# Tuning a nanobody against a Bacillus DUF2262 protein

The target is a DUF2262 domain-containing protein from Bacillus, possibly one domain of it: SLRTANQLMQEQAKWDSSIKSFAANQLIDLAKDRKEQDESAEKQEELTLNQFISRISLESLHVYPQGEFEVYYHDGDLFWGHVIIVTGNINGSFHDAHIAG

The starting nanobody is: QVQLVESGGGLVQPGGSLRLSCAASGSIFIFDLMGWYRQAPGEQRESVASMTKRGRTNYADSVKGRFTISRDNAKNTVALQMNSLKPEDTAVYYCHARRLSRHEYLSYWGQGTQVTVSS

This is the structural model for those sequences.
Amino acid sequence: SLRTANQLMQEQAKWDSSIKSFAANQLIDLAKDRKEQDESAEKQEELTLNQFISRISLESLHVYPQGEFEVYYHDGDLFWGHVIIVTGNINGSFHDAHIAG
Amino acid sequence: QVQLVESGGGLVQPGGSLRLSCAASGSIFIFDLMGWYRQAPGEQRESVASMTKRGRTNYADSVKGRFTISRDNAKNTVALQMNSLKPEDTAVYYCHARRLSRHEYLSYWGQGTQVTVSS
Repeated sequence: SLRTANQLMQEQAKWDSSIKSFAANQLIDLAKDRKEQDESAEKQEELTLNQFISRISLESLHVYPQGEFEVYYHDGDLFWGHVIIVTGNINGSFHDAHIAG
Repeated sequence: QVQLVESGGGLVQPGGSLRLSCAASGSIFIFDLMGWYRQAPGEQRESVASMTKRGRTNYADSVKGRFTISRDNAKNTVALQMNSLKPEDTAVYYCHARRLSRHEYLSYWGQGTQVTVSS
């Protein structure tokens, strides 16, 4: 809704940080597995949550009734250019983080 | 095509145990992620436990120490050992599997199996 979109826009830095953290926690293990498959195990440094968060960037925000939203992130090549999607509600509950595309 | 079939649900008293199993058929690849979600009536589906192809595990805080996920990559199976069950664990449990490649991201869900924890 318009109210949900306005609230998210006014506090963008705060909600963006929270949503990225959720996405990182949900998806970092998959990103680590992909990295290990693509790179030599002998010289690999472990991908960190902060590195995950710093590599993804906001693409778009979609708002729905009852405070529901979907946020799309560019994946920063963590997943070959697929899109990261986080769904949740403005009340602070996040439902899922997944990859599409 | 790919189908996920769950088993092992049922009715159990608080403090009891159940073991859920899920077998994938029709797949020629090892899934990059297999795991379990659950949904209680009127609630959103939530992640319970997952394990990557290379053995990394993640658990919801509410089940840590009580639930253990395991998988057999060669058979494309995943299991969830649920100990010390509580009424709050009552839900339909869904097997979930994900395939991630350079060109596609595929997600598969089972039909669900009911777990009821009640005295």

The site combines an acidic helical face (target D29, D33, E36), a hydrophobic patch (target L30, F79, W80, beside H82), and strand residues H95, D96 and I99. The binder's CDR2 meets the acidic face, CDR3 covers the patch, and the framework reaches target H95 and D96.

However plausible they look, the structures and binding effects here are computed, not measured. Numbering runs sequentially along each chain, with no antibody scheme. Mutations are always in the binder, and the residues they contact are the target's. Each trial starts from, and is compared with, the best design so far, the incumbent.

## The helical face and the CDR3 backbone

Trial 1 combines D32L, R54S, R98L and E104K. R54 in CDR2 lies against D33, E36 and Q37, with a backbone hydrogen bond to D33; the others only graze the target. The set is predicted to be neutral. The binder shifts: both new leucines reach L30, but S54 nearly loses contact and binder L100 leaves L30 and F79. Gains and losses may cancel.

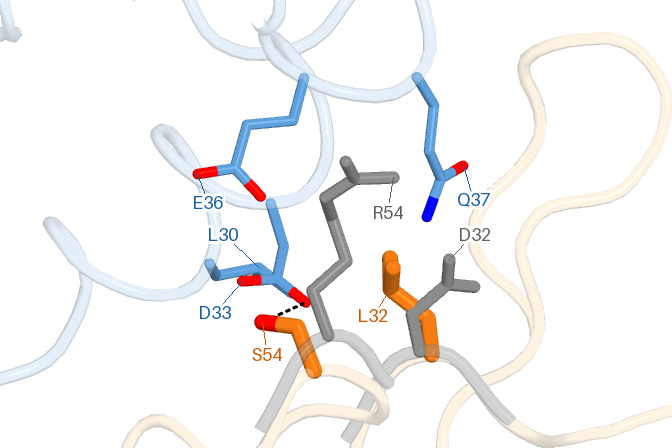
R54S and D32L near target L30, D33, E36 and Q37, with old side chains gray, new ones orange and target residues blue. Each close-up shows one of several predicted models, with close polar atoms joined by dashes; the text follows the consensus of the predictions, so the two can differ.

Trial 2 pairs T57R with S101M. T57 brushes D29, and S101 in CDR3 makes a backbone hydrogen bond to H82. Predicted affinity decreases. No reliable binding geometry emerges, so the cause is unclear.

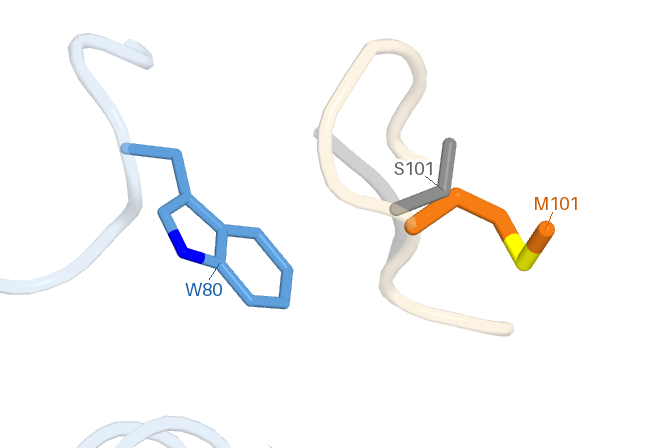
S101M beside target W80.

Trial 3 tries R54K and S101T, at the positions with backbone bonds to D33 and H82. Predicted affinity is essentially unchanged, and the starting design remains the incumbent. Both bonds survive, as backbone interactions often do after conservative changes, and K54 forms a salt bridge with E36.

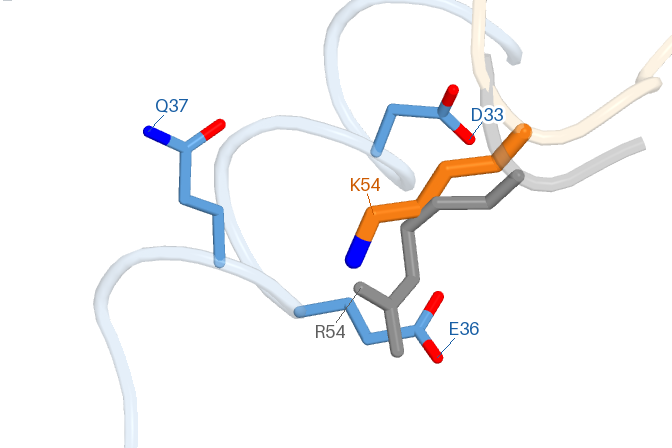
R54K with target D33, E36 and Q37.

Trial 4 introduces N58H, R98D and S101L. N58 in CDR2 skims N25 and D29, R98 lightly touches the region around D96, and S101 bonds to H82. Predicted affinity increases, and all three mutations are carried forward. H58 rests against N25 and Q26 and hydrogen-bonds to the N25 backbone. L101 keeps the H82 bond, D98 makes no lasting contact, and the framework gains contacts with Q26, H95 and D96. The larger histidine may reach the helix better, though its effect is not isolated.

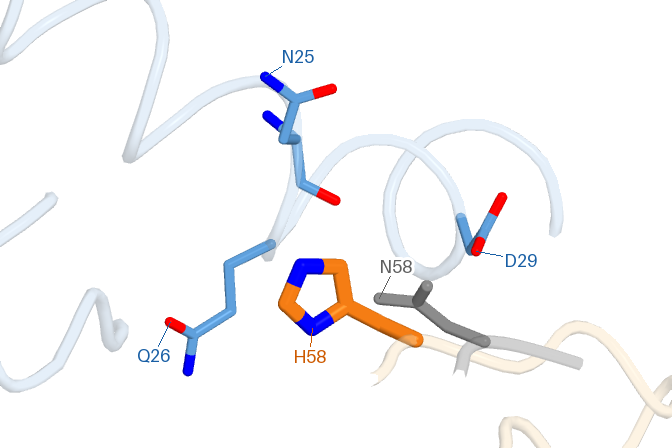
N58H with target N25, Q26 and D29.

## CDR2 around target D33

Trial 5 makes T52Y, R56D, E104N and Y105W. T52 sits against D29 and hydrogen-bonds to D33, R56 forms salt bridges with D33 and E36, E104 grazes H82, and Y105 rests on I99. Predicted affinity is far lower, with no dependable placement of the binder. Tyrosine may be too bulky for the space threonine occupies.

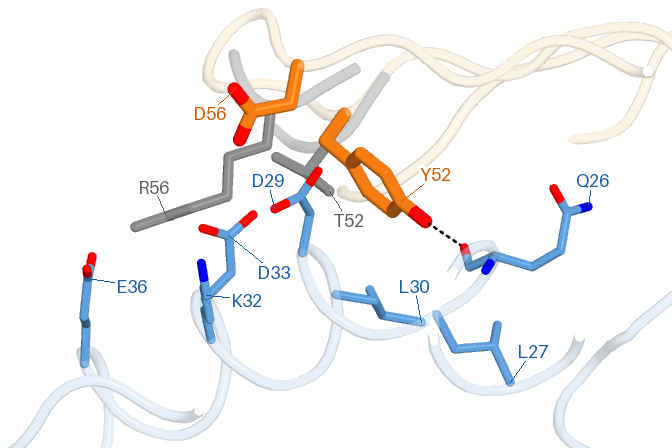
R56D and T52Y among target D29, K32, D33 and E36.

Trial 6 tests T52H and K53N, changing that threonine and a neighbor that lightly touches D33 and Q37. The pair is predicted to be strongly deleterious. The modelled complex is uncertain, but a ring plausibly cannot reproduce the short hydroxyl contact with D33.

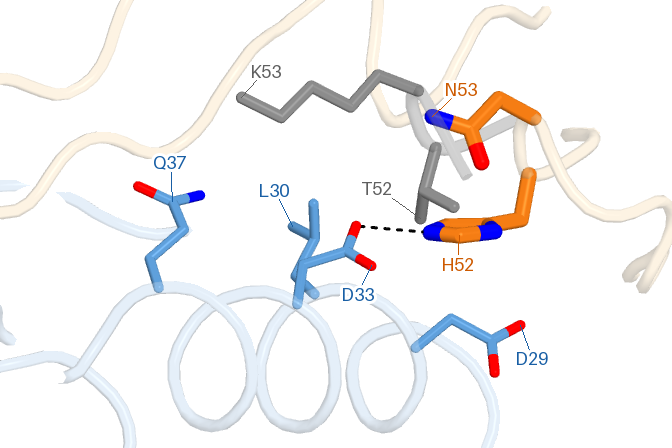
T52H and K53N near target D29, D33 and Q37.

## CDR3 and the aromatic patch

Trial 7 brings in L100F and H103S. L100 nestles against L30, R34, W80 and H82, while H103 just reaches H82. The result is predicted to be neutral, so the incumbent stays. F100 adds F79 to leucine's partners, and binder R102 gains a backbone bond to H82. The patch seems to accept a larger hydrophobe without rewarding it.

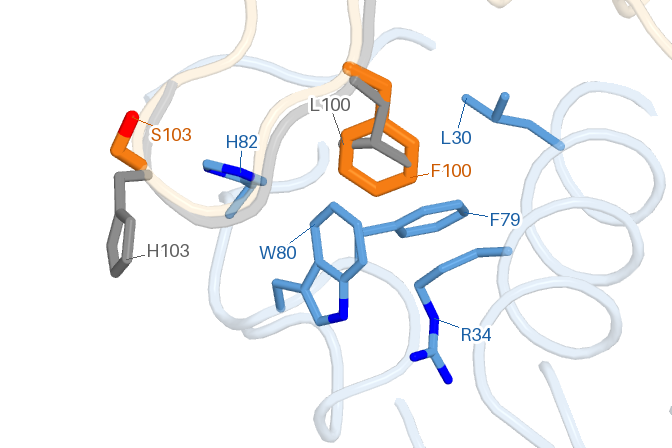
L100F and H103S with target L30, R34, F79, W80 and H82.

Trial 8 combines D32H, L100N, L101Y and R102I. D32 in CDR1 skims L30 and Q37, L100 fills the patch, L101 bonds to H82, and R102 lies against W80. Predicted affinity decreases sharply, and the binder cannot be placed reliably. Polar asparagine in a greasy patch is one likely cost.

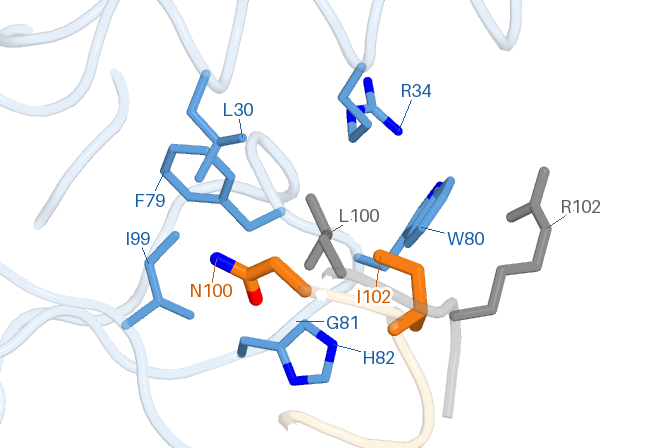
L100N and R102I laid onto the earlier design's pose, near target L30, F79 and W80.

Trial 9 makes D32G, R102V and E104D. Of these positions, only R102 has a substantial contact, with W80. Predicted affinity is much lower, with no trustworthy structure to inspect. Short, branched valine may fail to lie along the indole as arginine can, and glycine may loosen CDR1.

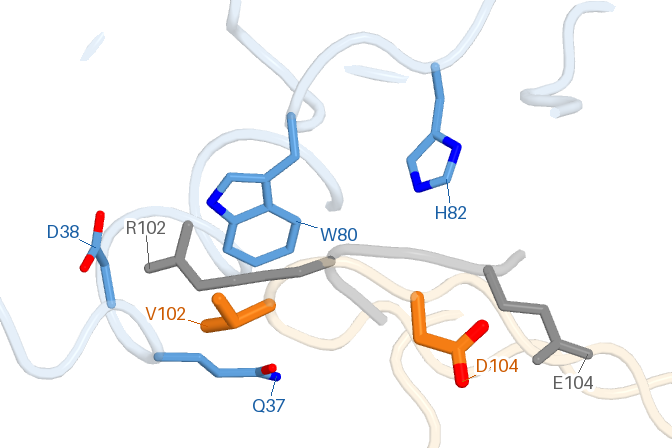
R102V and E104D near target D38, W80 and H82.

## Both loops along the helix and patch

Trial 10 tries D32Y, T52M and E104G, replacing two peripheral acids and the threonine bonded to D33. These are predicted to be highly deleterious. The binding mode is unresolved, though methionine's extra length and missing hydroxyl could both matter.

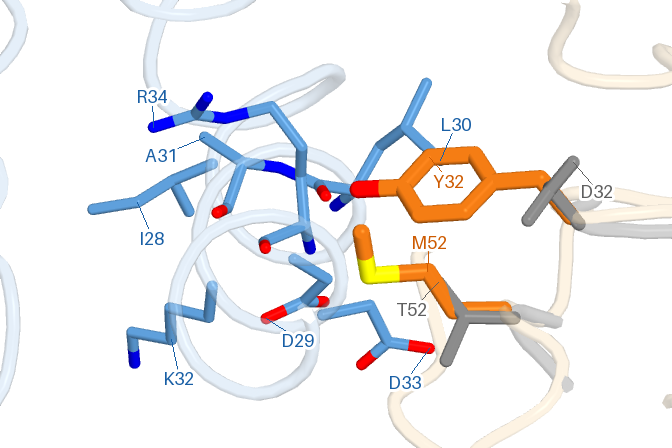
T52M and D32Y overlaid on the earlier pose, with target D29, L30 and D33.

Trial 11 applies T52R, R56N, E104Q and Y105T. T52 and R56 engage the acidic face, E104 brushes H82, and Y105 covers I99. Predicted affinity decreases greatly, leaving no credible arrangement. A complementary charge at 52 may not make up for poor fit, but the other mutations cloud that reading.

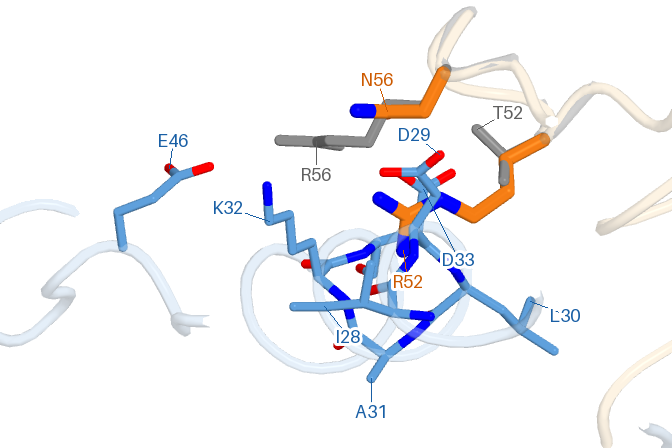
T52R and R56N overlaid on the earlier pose, with target D29, K32 and D33.

Trial 12 makes R56W, L101H and E104K. R56 pairs with D33 and E36, while the other two sit by H82. Predicted affinity is far lower, and the geometry is uncertain. Since E104K also appears in the neutral first trial, the new rings are the likelier suspects.

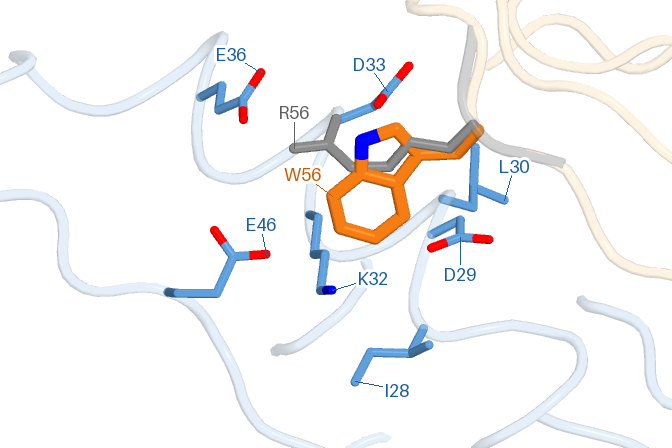
R56W overlaid on the earlier pose, with target D29, K32, D33 and E36.

Trial 13 combines R54N, H58N and R102L. In the incumbent, R54 forms a salt bridge with E36, H58 bonds to N25, and R102 contacts W80. The combination is predicted to be severely deleterious. No convincing complex results, perhaps because several separate footholds are disturbed together.

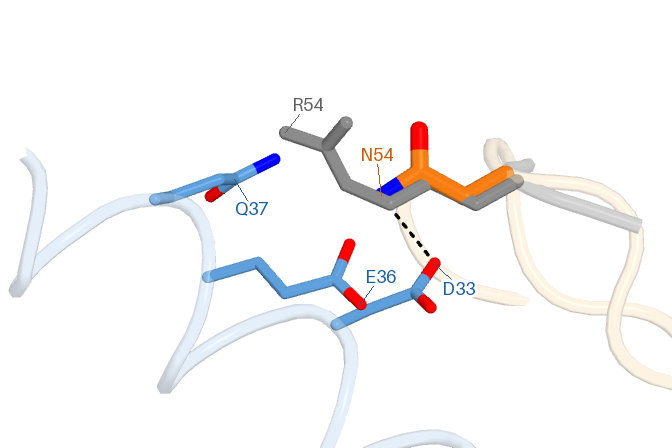
R54N with target D33, E36 and Q37.

Trial 14 introduces R56E and H103E. R56 pairs with D33 and E36 but also sits near the positive K32; H103 grazes H82. Predicted affinity is higher, and this becomes the incumbent. E56 touches D29, close to the like charges of D29 and D33, while E103 remains peripheral. Binder R54 swaps its backbone bond to D33 for a salt bridge. Relief from K32 repulsion might help, but the contacts do not really explain the gain.

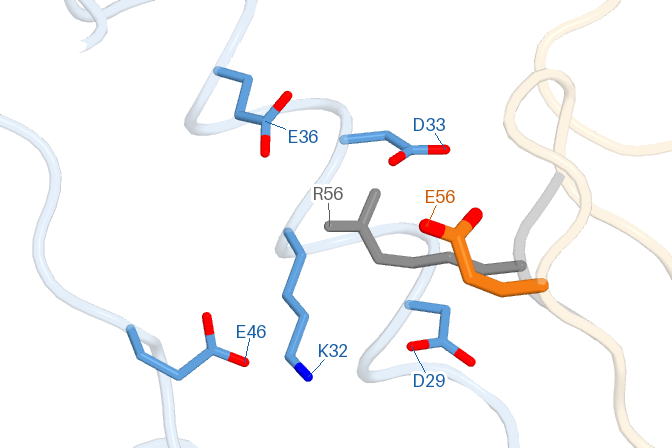
R56E among target D29, K32, D33 and E36.

Trial 15 tests D32S, T52N, L100P and L101I. D32 is peripheral, T52 bonds to D33, L100 meets R34, F79 and W80, and L101 bonds to H82. Predicted affinity decreases steeply, without a reliable docked structure. Proline could distort CDR3, and asparagine may fit poorly in threonine's place.

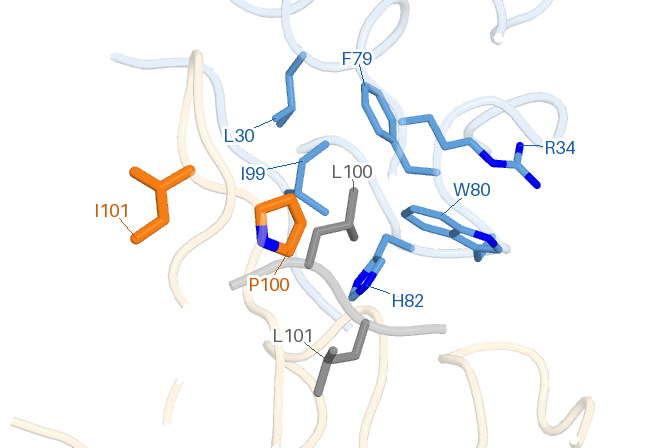
L100P and L101I with target R34, F79, W80 and H82.

Trial 16 makes F29S, K53R, E56R and D98A. Binder F29 and D98 have no persistent contacts, K53 skims D33 and Q37, and E56 touches D29. The set is predicted to be beneficial and is kept. R53 gains a backbone bond to D33, R54 recovers its own, and R56 again pairs with D33 and E36. S29 and A98 stay off the interface. Fuller engagement of the acidic face may help, although trial 14 cautions against crediting R56 alone.

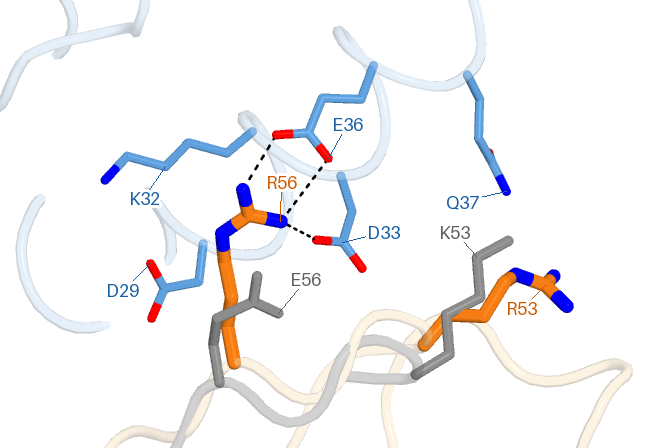
E56R and K53R with target D29, K32, D33, E36 and Q37.

Trial 17 tries L33I, R54A and R56K. Binder L33 in CDR1 leans on L30, and both arginines engage D33 and E36. Predicted affinity is lower. I33 and A54 scarcely reach the target, K56 retains only D29, and binder H58 loses its N25 bond. The shorter side chains probably give up useful packing and charge pairing.

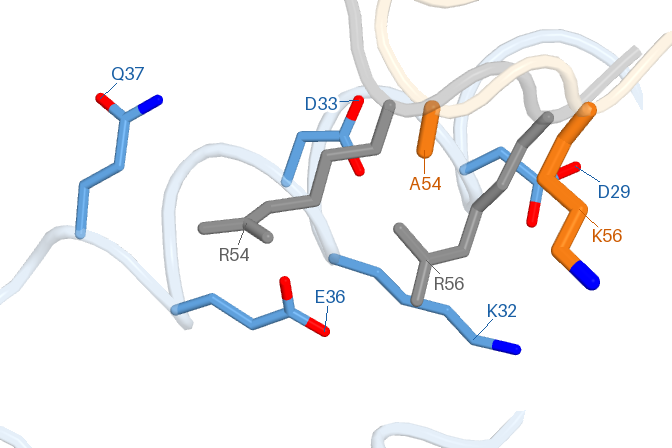
R56K and R54A with target D29, D33 and E36.

## CDR3 near the target's C-terminal end

Trial 18 combines R53K, L100F, E103S and L106T. R53 bonds to D33, L100 contacts L30, R34, F79 and W80, E103 brushes H82 and G101, and L106 has no stable partner. Predicted affinity decreases. K53 keeps the backbone bond, F100 trades L30 for H82 and I99, and binder Y105 loses its backbone pairing with G101. Since L100F is tolerated in trial 7, this particular combination may seat CDR3 less well.

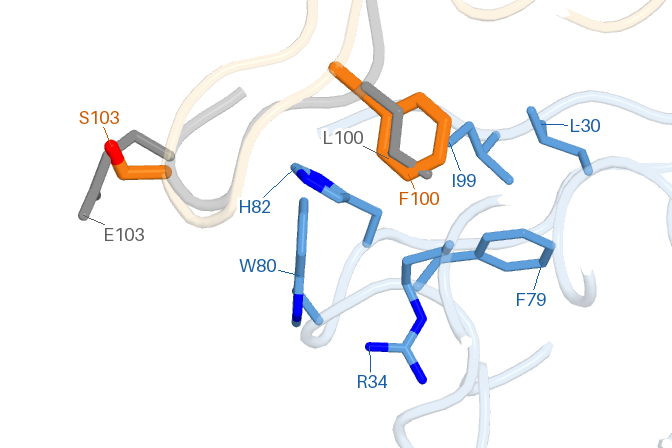
L100F and E103S with target L30, F79, W80, H82 and I99.

Trial 19 makes D32H, L101T and Y105W. D32 grazes L30 and Q37, L101 bonds to H82, and Y105 rests on I99 while pairing with the G101 backbone. Predicted affinity is much lower. H32 and T101 preserve the old contacts. W105 reaches L30 and bonds to the I99 backbone but loses G101, while binder L100 leaves L30 and R34. The bigger ring may displace that leucine.

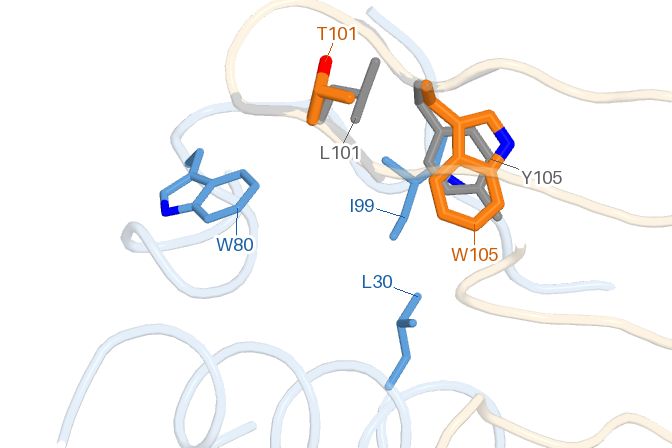
Y105W and L101T with target L30, W80 and I99.

## The whole interface

The best design comes from trial 16, with predicted affinity far higher than at the start and a confidently modelled interface. Its net mutations are F29S, K53R, N58H, R98A, S101L and H103E.

Its sequence is: QVQLVESGGGLVQPGGSLRLSCAASGSISIFDLMGWYRQAPGEQRESVASMTRRGRTHYADSVKGRFTISRDNAKNTVALQMNSLKPEDTAVYYCHAARLLREEYLSYWGQGTQVTVSS

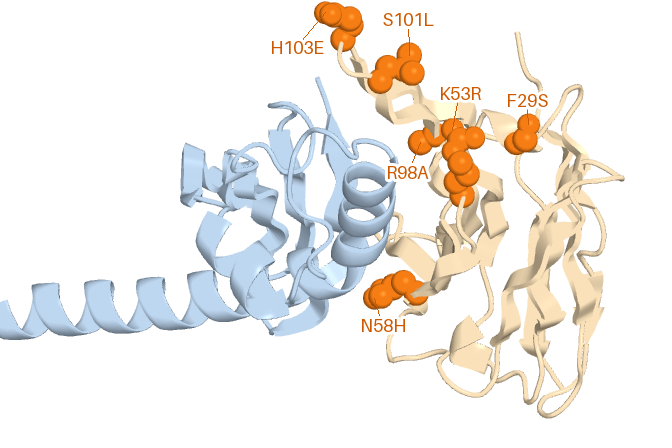
The final complex, with the target pale blue, the binder pale orange and side chains that differ from the start as orange spheres.

On the acidic face, the predictions favor a small hydroxyl side chain at binder 52, with arginines at 53, 54 and 56 around target D33 and E36. Charge is not the whole story, since glutamate at 56 also appears in an improved design. Binder H58 extends the interface to target N25 and Q26, while framework Y37, Q44, E46 and S47 hold target H95 and D96.

In CDR3, they favor a hydrophobe at 100, a backbone bond from 101 to target H82, arginine at 102 against target W80 and D38, and tyrosine at 105 on target I99.

They disfavor replacing binder T52, R102 or Y105, or putting asparagine or proline at 100: every such variant has lower predicted affinity. All of those variants carry other mutations too, so these preferences remain inferences from combinations.